User: What is the target, and what are the starting sequences?

Expert: The target is a SiaC family regulatory phosphoprotein domain-containing protein from Flavobacteriales, possibly just one domain of it. The binder is an antibody Fv, numbered sequentially along each chain.

Target: MELNNLQIEEGKNTPKVDWNLANELLVVSGKSFPENTKKFYNPLTDWLEKNQIKGKKTFEFYFYYLSSSSIIAVYQILKRLELAEENGAEIVVIWKFDQGDDDIKRIGLDYEKITSLTINHLCVGNN

Starting design: VH: EVQLQQSGAELVRAGSSVKMSCKASGYTSTYSEMNWVKQRPGQGLEWIGYINPNKGETKYNEKFKGKTTLTVDKSSSTAYMQLRSLTSEDSAVYFCARLTIKEFLVFFEYWGQGTTLTVSS VL: DIQMTQTTSSLSASLGDRVTISCRASQDISKYLNWYQQKPDGTVSLLIYYASNLQSGVPSRFSGSGSGTDYSLTISNLEQEDIATYFCQQTLSSPFTFGGGTKLEIK

Modelled complex:
Amino acid sequence: MELNNLQIEEGKNTPKVDWNLANELLVVSGKSFPENTKKFYNPLTDWLEKNQIKGKKTFEFYFYYLSSSSIIAVYQILKRLELAEENGAEIVVIWKFDQGDDDIKRIGLDYEKITSLTINHLCVGNN
Amino acid sequence: EVQLQQSGAELVRAGSSVKMSCKASGYTSTYSEMNWVKQRPGQGLEWIGYINPNKGETKYNEKFKGKTTLTVDKSSSTAYMQLRSLTSEDSAVYFCARLTIKEFLVFFEYWGQGTTLTVSS
Amino acid sequence: DIQMTQTTSSLSASLGDRVTISCRASQDISKYLNWYQQKPDGTVSLLIYYASNLQSGVPSRFSGSGSGTDYSLTISNLEQEDIATYFCQQTLSSPFTFGGGTKLEIK
């Protein structure tokens, strides 16, 4: 039995990760301010390297804080998603941010500017 | 143009605390971390830590965790550094420097003029 | 923590010379390497970011190069105003550590 999933519980300063190839939606959400950013994010890049993504997958990123080193690490994740597209996957990224969070909004726009990925920017707020 | 204006020189007694400020003015990007750097006389630069001025999150060099507290007043665009339990080892020039992230390149683009702290015995 | 080493603490050169200042990181920093100039009056300013990008307003006689763990700053055609101490810094991960500095003097 092979389990191709990566599940990390949300911590005080680390986001939740719920990546399972059986799902069409793959999620990273929360606060990203790890003590060791490489140690936290290496499993995500390793997972992308080990698992060949096929068909359509949507990766959702929903941060309410990103440290400068996390911004670099997430960029590396996005570069790996570009490679998956070059290898035949259809990748859609949802960059989700709270209404009024101009910092997180800007980071998503910058990612779209410097990658080839389809990035859908989703503002969430009160109605 | 962006400017970082630091508070004036301080002369304080050993054992006391001091709080110094760094005020940002001019054009300011919406995403930035305010960093603090120590330079002892005739020595190199040592990173103390940073504060995110919008969210208030802080990160400290482990060497300074028990020594320093970083705070911010977002409404006045002013960052503060408090040093406690002062000793002669704390006598130094302290700089604030603003971290810029531009297309995921990371650097200290703007520097304050420095605040000289002298700790007397 | 990532250690930054500038083995040359002091350097003397003549006006018009080409000067190279070296910086080594204790691990691969993927070009997240910046150079700063500190003038004798204590003023610090950015010269070069991401190993080789020249900051706006910095004279073109300054250049940076390197990758991995080894980086350098070059000043071509040295001028009197270049008397300063030069620091490298990594910004790949906190703590954002600096080299010990290289003091440049004109003989």

User: Where is the site?

Expert: It spans the target's loop residues around Phe33, Tyr65 and Asp101, and helical surfaces that include Thr37, Ser68, Ser69, Ile72, Tyr75, Asp103 and Ile114. All structures and binding outcomes here come from a prediction model and are not measurements. Each design is compared with the incumbent, the best one so far.

User: What does heavy-chain Asn52→Tyr do?

Expert: Predicted binding is stronger, and this design becomes the incumbent. In CDR-H2, Asn52 rests against the target's Tyr65. Tyrosine keeps that contact and also hydrogen-bonds to the target's Asp103, so its longer reach and hydroxyl probably help. Elsewhere, the backbone of light-chain Ser94 gains a hydrogen bond to the target's Ser69.

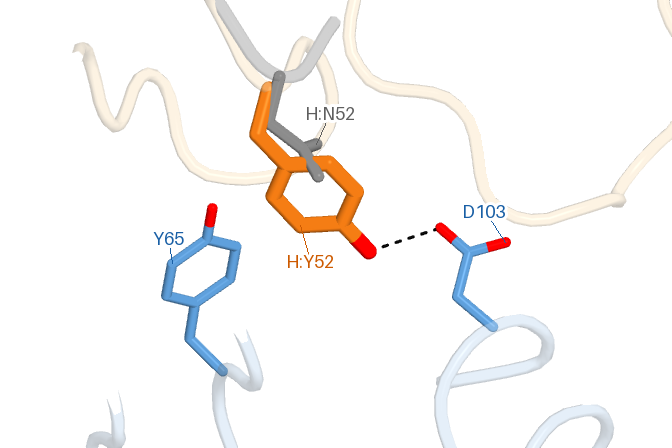
Heavy-chain Asn52→Tyr beside target Tyr65 and Asp103, with the old side chain gray, the new one orange and target residues blue. Each close-up shows one of several predicted models, with close polar atoms joined by dashes; the text counts only contacts that most of the models share.

User: How does heavy-chain Thr30→Phe fare?

Expert: Predicted binding is essentially unchanged, so the incumbent stays. Thr30 in CDR-H1 only grazes the target's Asp103, whereas phenylalanine lies against its Arg106 and Ile107. The light-chain Ser94 hydrogen bond disappears, which may offset the added contact.

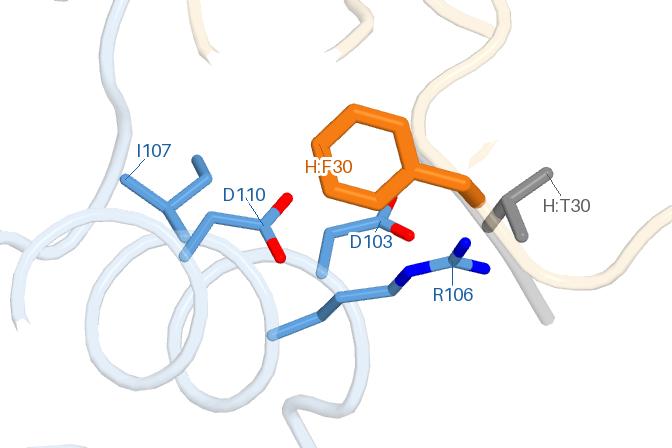
Heavy-chain Thr30→Phe with target Asp103, Arg106, Ile107 and Asp110.

User: And heavy-chain Ser29→Phe?

Expert: This design is far less likely to bind, by the model, and is set aside. Ser29 in CDR-H1 has no consistent contact with the target, and with phenylalanine the model cannot place the antibody reliably. The ring might crowd or reshape the loop, but the contacts cannot establish that.

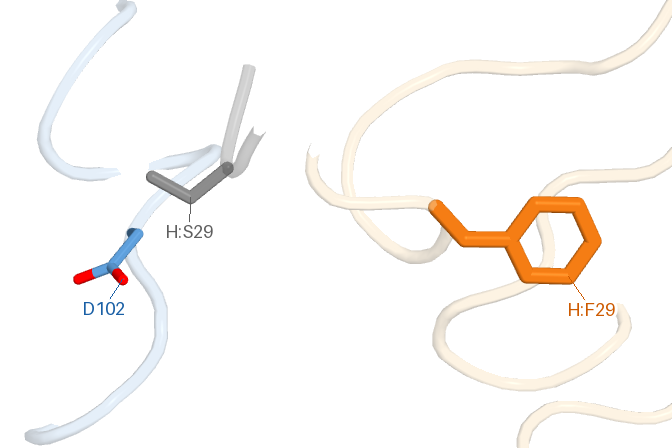
Heavy-chain Ser29→Phe, laid onto the earlier design's pose, near target Asp102.

User: What about light-chain Ser93→Asp?

Expert: The replacement strengthens predicted binding and is carried forward. Ser93 in CDR-L3 just brushes the target's Ser69. Aspartate fits against the target's Thr37 and Ser69, hydrogen-bonding to their side chains and to the Thr37 backbone. A carboxylate seems well suited to this cluster of hydroxyl and backbone donors. Heavy-chain Tyr31 and Lys59 also gain hydrogen bonds, to the backbone of the target's Ser68 and Glu35 respectively.

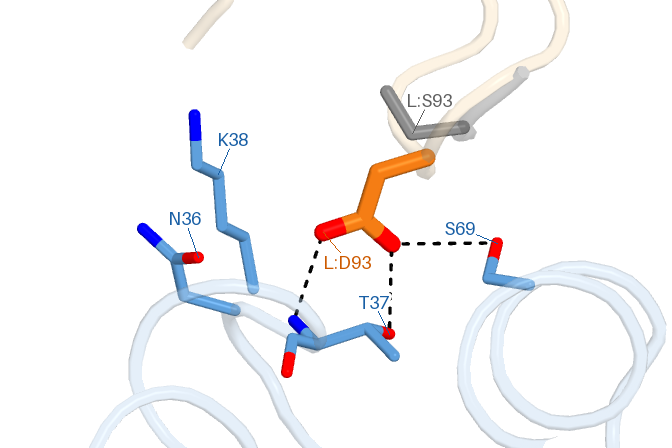
Light-chain Ser93→Asp among target Asn36, Thr37, Lys38 and Ser69.

User: What happens with light-chain Phe96→His?

Expert: Predicted binding is weaker, and phenylalanine stays. This CDR-L3 residue lightly touches the target's Ser68 and Ser69, while histidine skims only Ser68. Light-chain Asp93 also sits less snugly against the target's Thr37, and heavy-chain Tyr31 loses its bond to Ser68. The more hydrophobic ring may support neighboring binder residues.

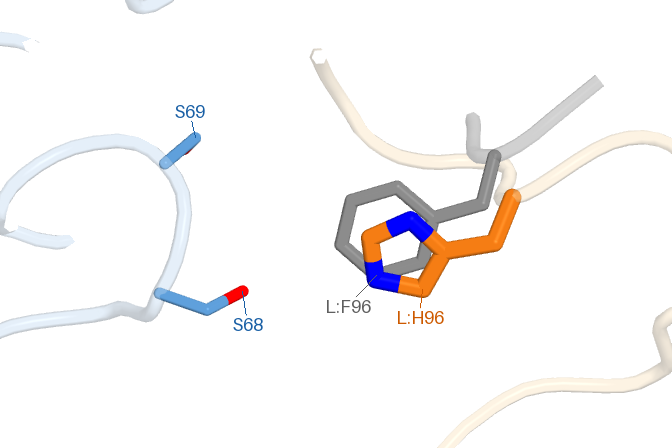
Light-chain Phe96→His near target Ser68 and Ser69.

User: How does heavy-chain Tyr52→Arg compare?

Expert: By the model it is less likely to bind, so tyrosine is retained. Arginine still leans on the target's Tyr65 but lacks the hydrogen bond to Asp103, despite its complementary charge. Heavy-chain Lys55 also loses its salt bridge to the target's Asp101. Like asparagine, arginine misses Asp103, suggesting that placement of the donor matters more than charge.

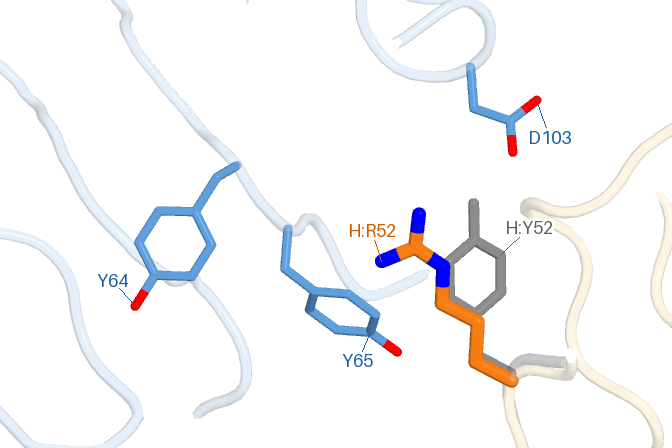
Heavy-chain Tyr52→Arg with target Tyr64, Tyr65 and Asp103.

User: What does light-chain Thr91→Val give?

Expert: Stronger predicted binding makes this the new incumbent. Either residue at this CDR-L3 position has only marginal contact with the target's Ile72, and heavy-chain Lys59 loses its bond to the target's Glu35 backbone. The contacts do not explain the gain. Exchanging a hydroxyl for a methyl might improve packing within the antibody.

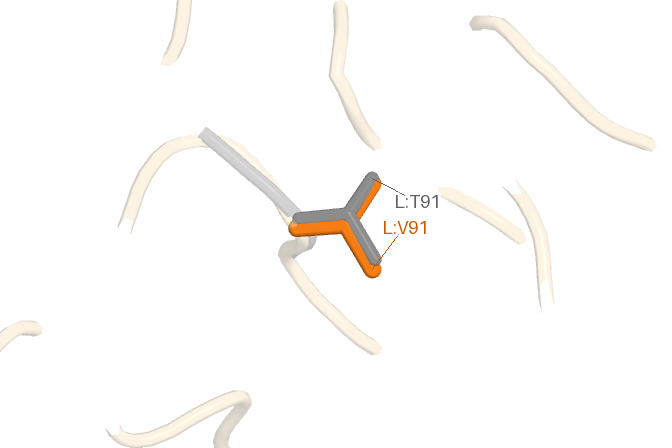
Light-chain Thr91→Val, with no target residue close enough to be drawn.

User: And heavy-chain Phe104→Ile?

Expert: This design is more likely to bind, by the model, and takes over as the incumbent. Both side chains in CDR-H3 nestle against the target's Tyr75 and Ile114. Elsewhere, heavy-chain Glu33 and Tyr50 gain hydrogen bonds to the target's Tyr65, while heavy-chain Tyr50 and Lys59 lose packing with its Phe33. The smaller, branched side chain may let the antibody settle differently while still covering the hydrophobic patch.

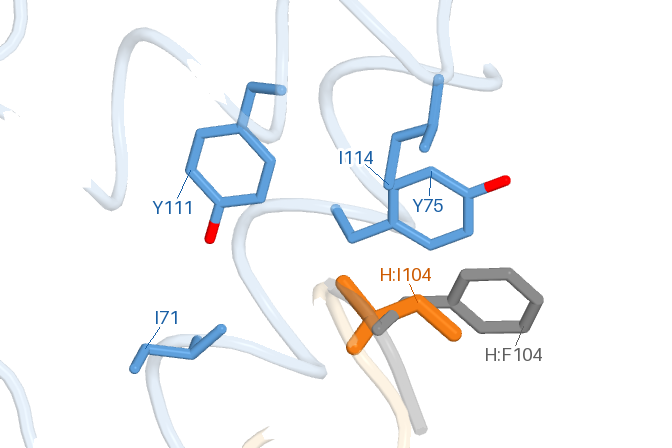
Heavy-chain Phe104→Ile with target Ile71, Tyr75, Tyr111 and Ile114.

User: What is the effect of heavy-chain Glu57→Asp?

Expert: Predicted binding weakens, so glutamate remains. Glu57 in CDR-H2 lies along the target's Lys31, Phe33 and Tyr65 and forms a salt bridge with Lys31. Aspartate preserves the bridge and the Phe33 contact but loses the other packing. Heavy-chain Glu33 and Tyr50 also lose their bonds to Tyr65. Length appears to matter even when the charge is the same.

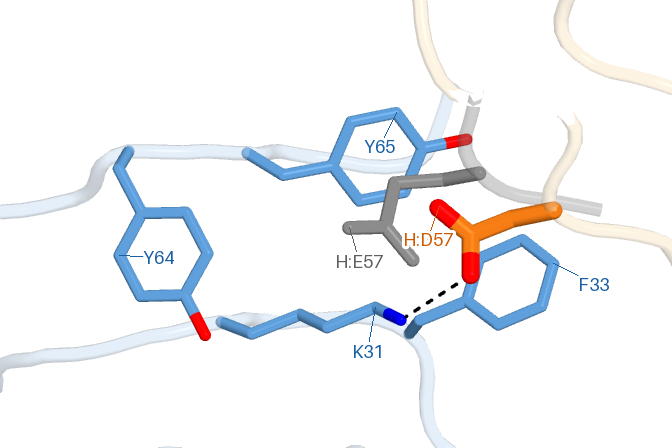
Heavy-chain Glu57→Asp with target Lys31, Phe33, Tyr64 and Tyr65.

User: What about heavy-chain Tyr31→His?

Expert: The design is about as likely to bind, by the model, and the incumbent is unchanged. Tyr31 in CDR-H1 hydrogen-bonds to the backbone of the target's Leu66 and Ser68 and rests against Asp103. Histidine merely grazes Asp103, and heavy-chain Glu33 loses its bonds to Ser68. New contacts may compensate: heavy-chain Ile101 meets the target's Ile71, and light-chain Leu92 meets its Ile72.

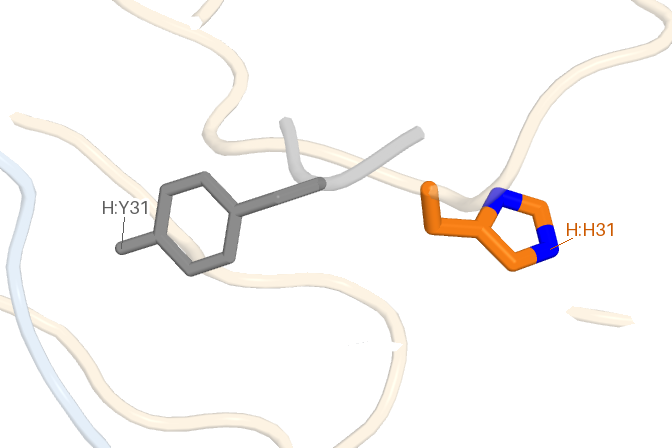
Heavy-chain Tyr31→His, with the old binder laid onto the new pose and no target residue close enough to be drawn.

User: How does light-chain Tyr32→Phe do?

Expert: Weaker binding is predicted, and the replacement is dropped. Either ring in CDR-L1 sits against the target's Ile72. Heavy-chain Ile104 gains contact with the target's Tyr111, while heavy-chain Lys55 loses packing with its Tyr64. The hydroxyl seems useful, but it shows no hydrogen bond to the target, so the reason is unclear.

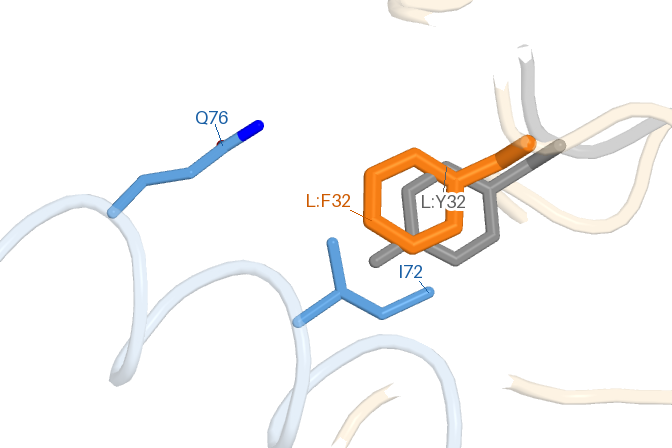
Light-chain Tyr32→Phe beside target Ile72 and Gln76.

User: And light-chain Tyr32→Leu?

Expert: Predicted binding is much weaker, so tyrosine stays. Leucine still contacts the target's Ile72, but heavy-chain Tyr31 and Tyr50 lose their hydrogen bonds to the target's Ser68 and Tyr65. Taken with phenylalanine, this suggests that both ring and hydroxyl contribute, perhaps by helping to seat the antibody.

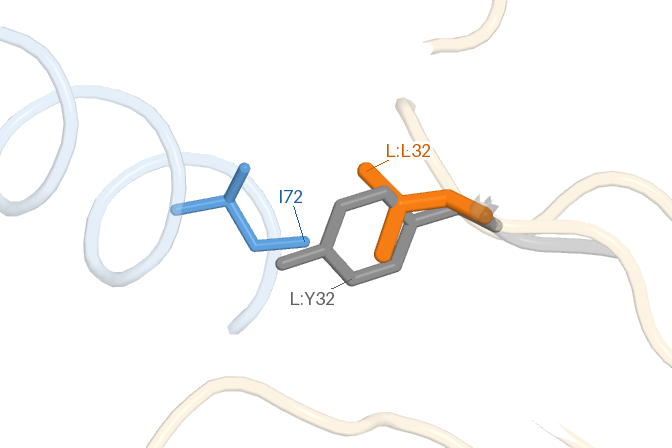
Light-chain Tyr32→Leu beside target Ile72.

User: What does light-chain Asp93→Leu do?

Expert: It makes the antibody less likely to bind, by the model, and is not kept. Leucine lies against the target's Thr37 and Lys38, but its side chain cannot make aspartate's hydrogen bonds to Thr37 and Ser69. Hydrophobic contact seems a poor exchange at this polar spot, even with added packing on the target's Ile71 and Ile72 elsewhere.

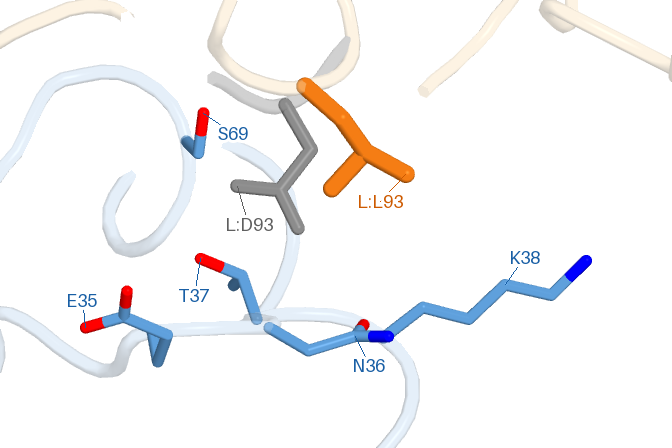
Light-chain Asp93→Leu with target Glu35, Asn36, Thr37, Lys38 and Ser69.

User: What happens with heavy-chain Ile101→Asp?

Expert: Predicted binding falls sharply, and the incumbent stands. Ile101 in CDR-H3 presses against the target's Ser68, and with aspartate the model finds no dependable arrangement for the complex. Burying a charge near the target's hydrophobic Ile71 could be costly, though there are no reliable new contacts to confirm this.

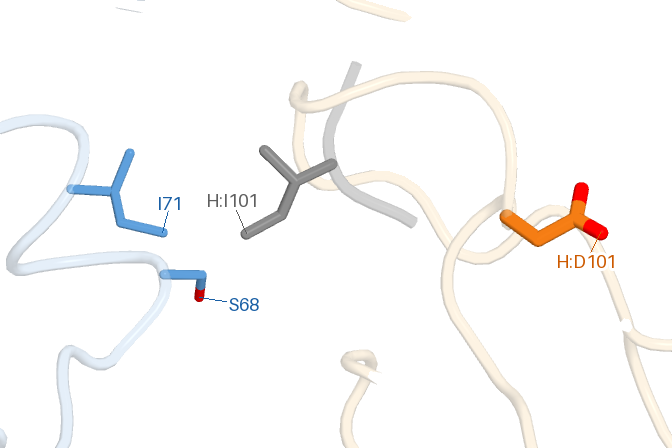
Heavy-chain Ile101→Asp, laid onto the earlier design's pose, near target Ser68 and Ile71.

User: How about heavy-chain Tyr50→Gly?

Expert: The model predicts weaker binding, so Tyr50 is retained. This CDR-H2 tyrosine hydrogen-bonds to the target's Tyr65, while glycine makes no lasting contact. Heavy-chain Tyr31 and Glu33 also lose their bonds to the target's Ser68. Removing the ring probably costs both a direct contact and support for nearby side chains.

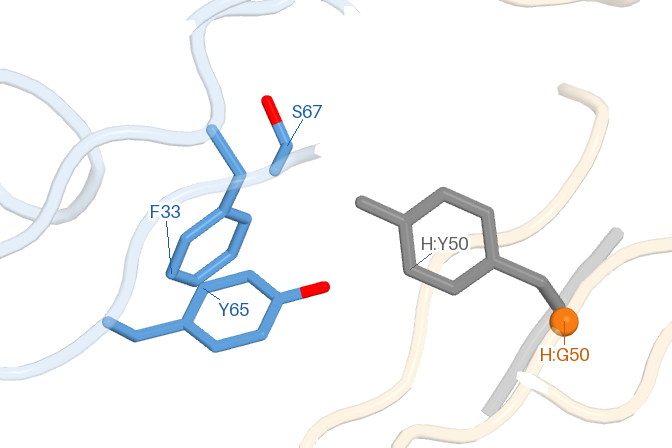
Heavy-chain Tyr50→Gly with target Phe33, Tyr65 and Ser67.

User: And heavy-chain Leu99→Asn?

Expert: This design is less likely to bind, by the model, and leucine stays. Leu99 in CDR-H3 fits against the target's Ser68, which asparagine hardly reaches. Heavy-chain Tyr31 loses its Ser68 bond, although it and heavy-chain Ile101 gain contact with the target's Ile71. Nonpolar bulk seems to serve better here than an amide that forms no hydrogen bond to the target.

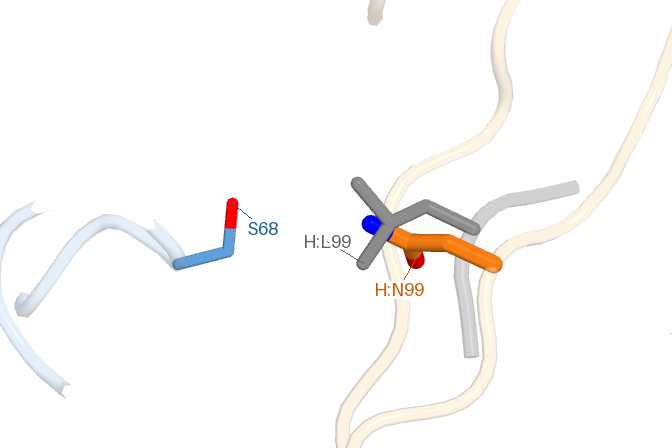
Heavy-chain Leu99→Asn beside target Ser68.

User: What does light-chain Asp93→Ser do?

Expert: Predicted binding is weaker, so aspartate is kept. Returning to serine removes the hydrogen bonds to the target's Thr37 and Ser69, leaving only a faint touch on Ser69. Together with the leucine result, this supports a role for the carboxylate that persists after the other replacements.

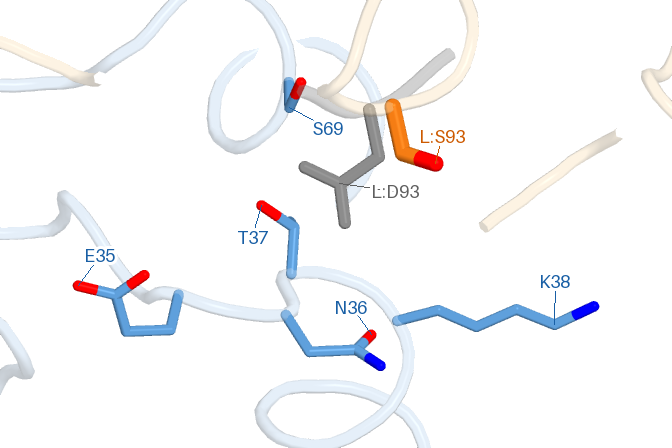
Light-chain Asp93→Ser with target Glu35, Asn36, Thr37, Lys38 and Ser69.

User: Which design is best overall?

Expert: It is the incumbent carrying heavy-chain Asn52→Tyr and Phe104→Ile with light-chain Thr91→Val and Ser93→Asp. Its predicted binding is much stronger than the starting design's, and the model is confident in the interface.

Final design: VH: EVQLQQSGAELVRAGSSVKMSCKASGYTSTYSEMNWVKQRPGQGLEWIGYIYPNKGETKYNEKFKGKTTLTVDKSSSTAYMQLRSLTSEDSAVYFCARLTIKEILVFFEYWGQGTTLTVSS VL: DIQMTQTTSSLSASLGDRVTISCRASQDISKYLNWYQQKPDGTVSLLIYYASNLQSGVPSRFSGSGSGTDYSLTISNLEQEDIATYFCQQVLDSPFTFGGGTKLEIK

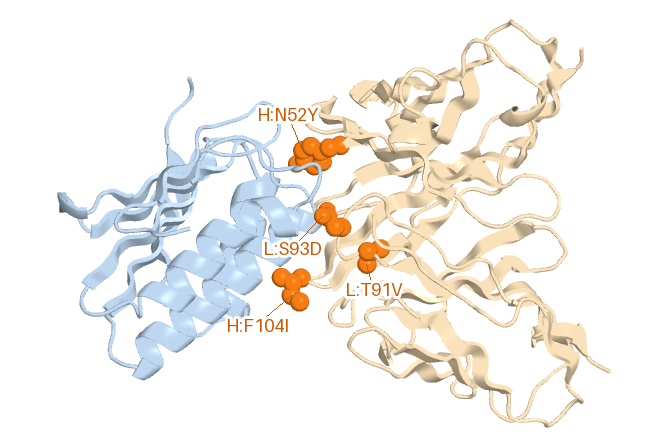
The whole final complex, with the target pale blue, the binder pale orange and side chains that differ from the start as orange spheres.

User: What does this target want from a binder?

Expert: The predictions favor well-placed polar groups beside hydrophobic contacts. Around the target's Tyr65, they favor heavy-chain Tyr50 as a hydrogen-bond partner, Tyr52 reaching to the target's Asp103, and a full-length Glu57 paired with its Lys31. The target's Thr37 and Ser69 are best served by aspartate at light-chain 93.

Over the target's Ser68, the model prefers nonpolar heavy-chain Leu99 and Ile101, and against its Tyr75 and Ile114, isoleucine at heavy-chain 104. Light-chain Tyr32 is the preferred cover for the target's Ile72, while light-chain Val91 and Phe96 are favored despite little direct contact. Heavy-chain Lys55 and Glu103 form salt bridges to the target's Asp101 and Lys113, though their importance is untested.

Heavy-chain 30 tolerates phenylalanine and 31 tolerates histidine, without predicted gain. The predictions argue most strongly against a bulky ring at heavy-chain 29, a negative charge at heavy-chain 101 and losing the aromatic ring at light-chain 32.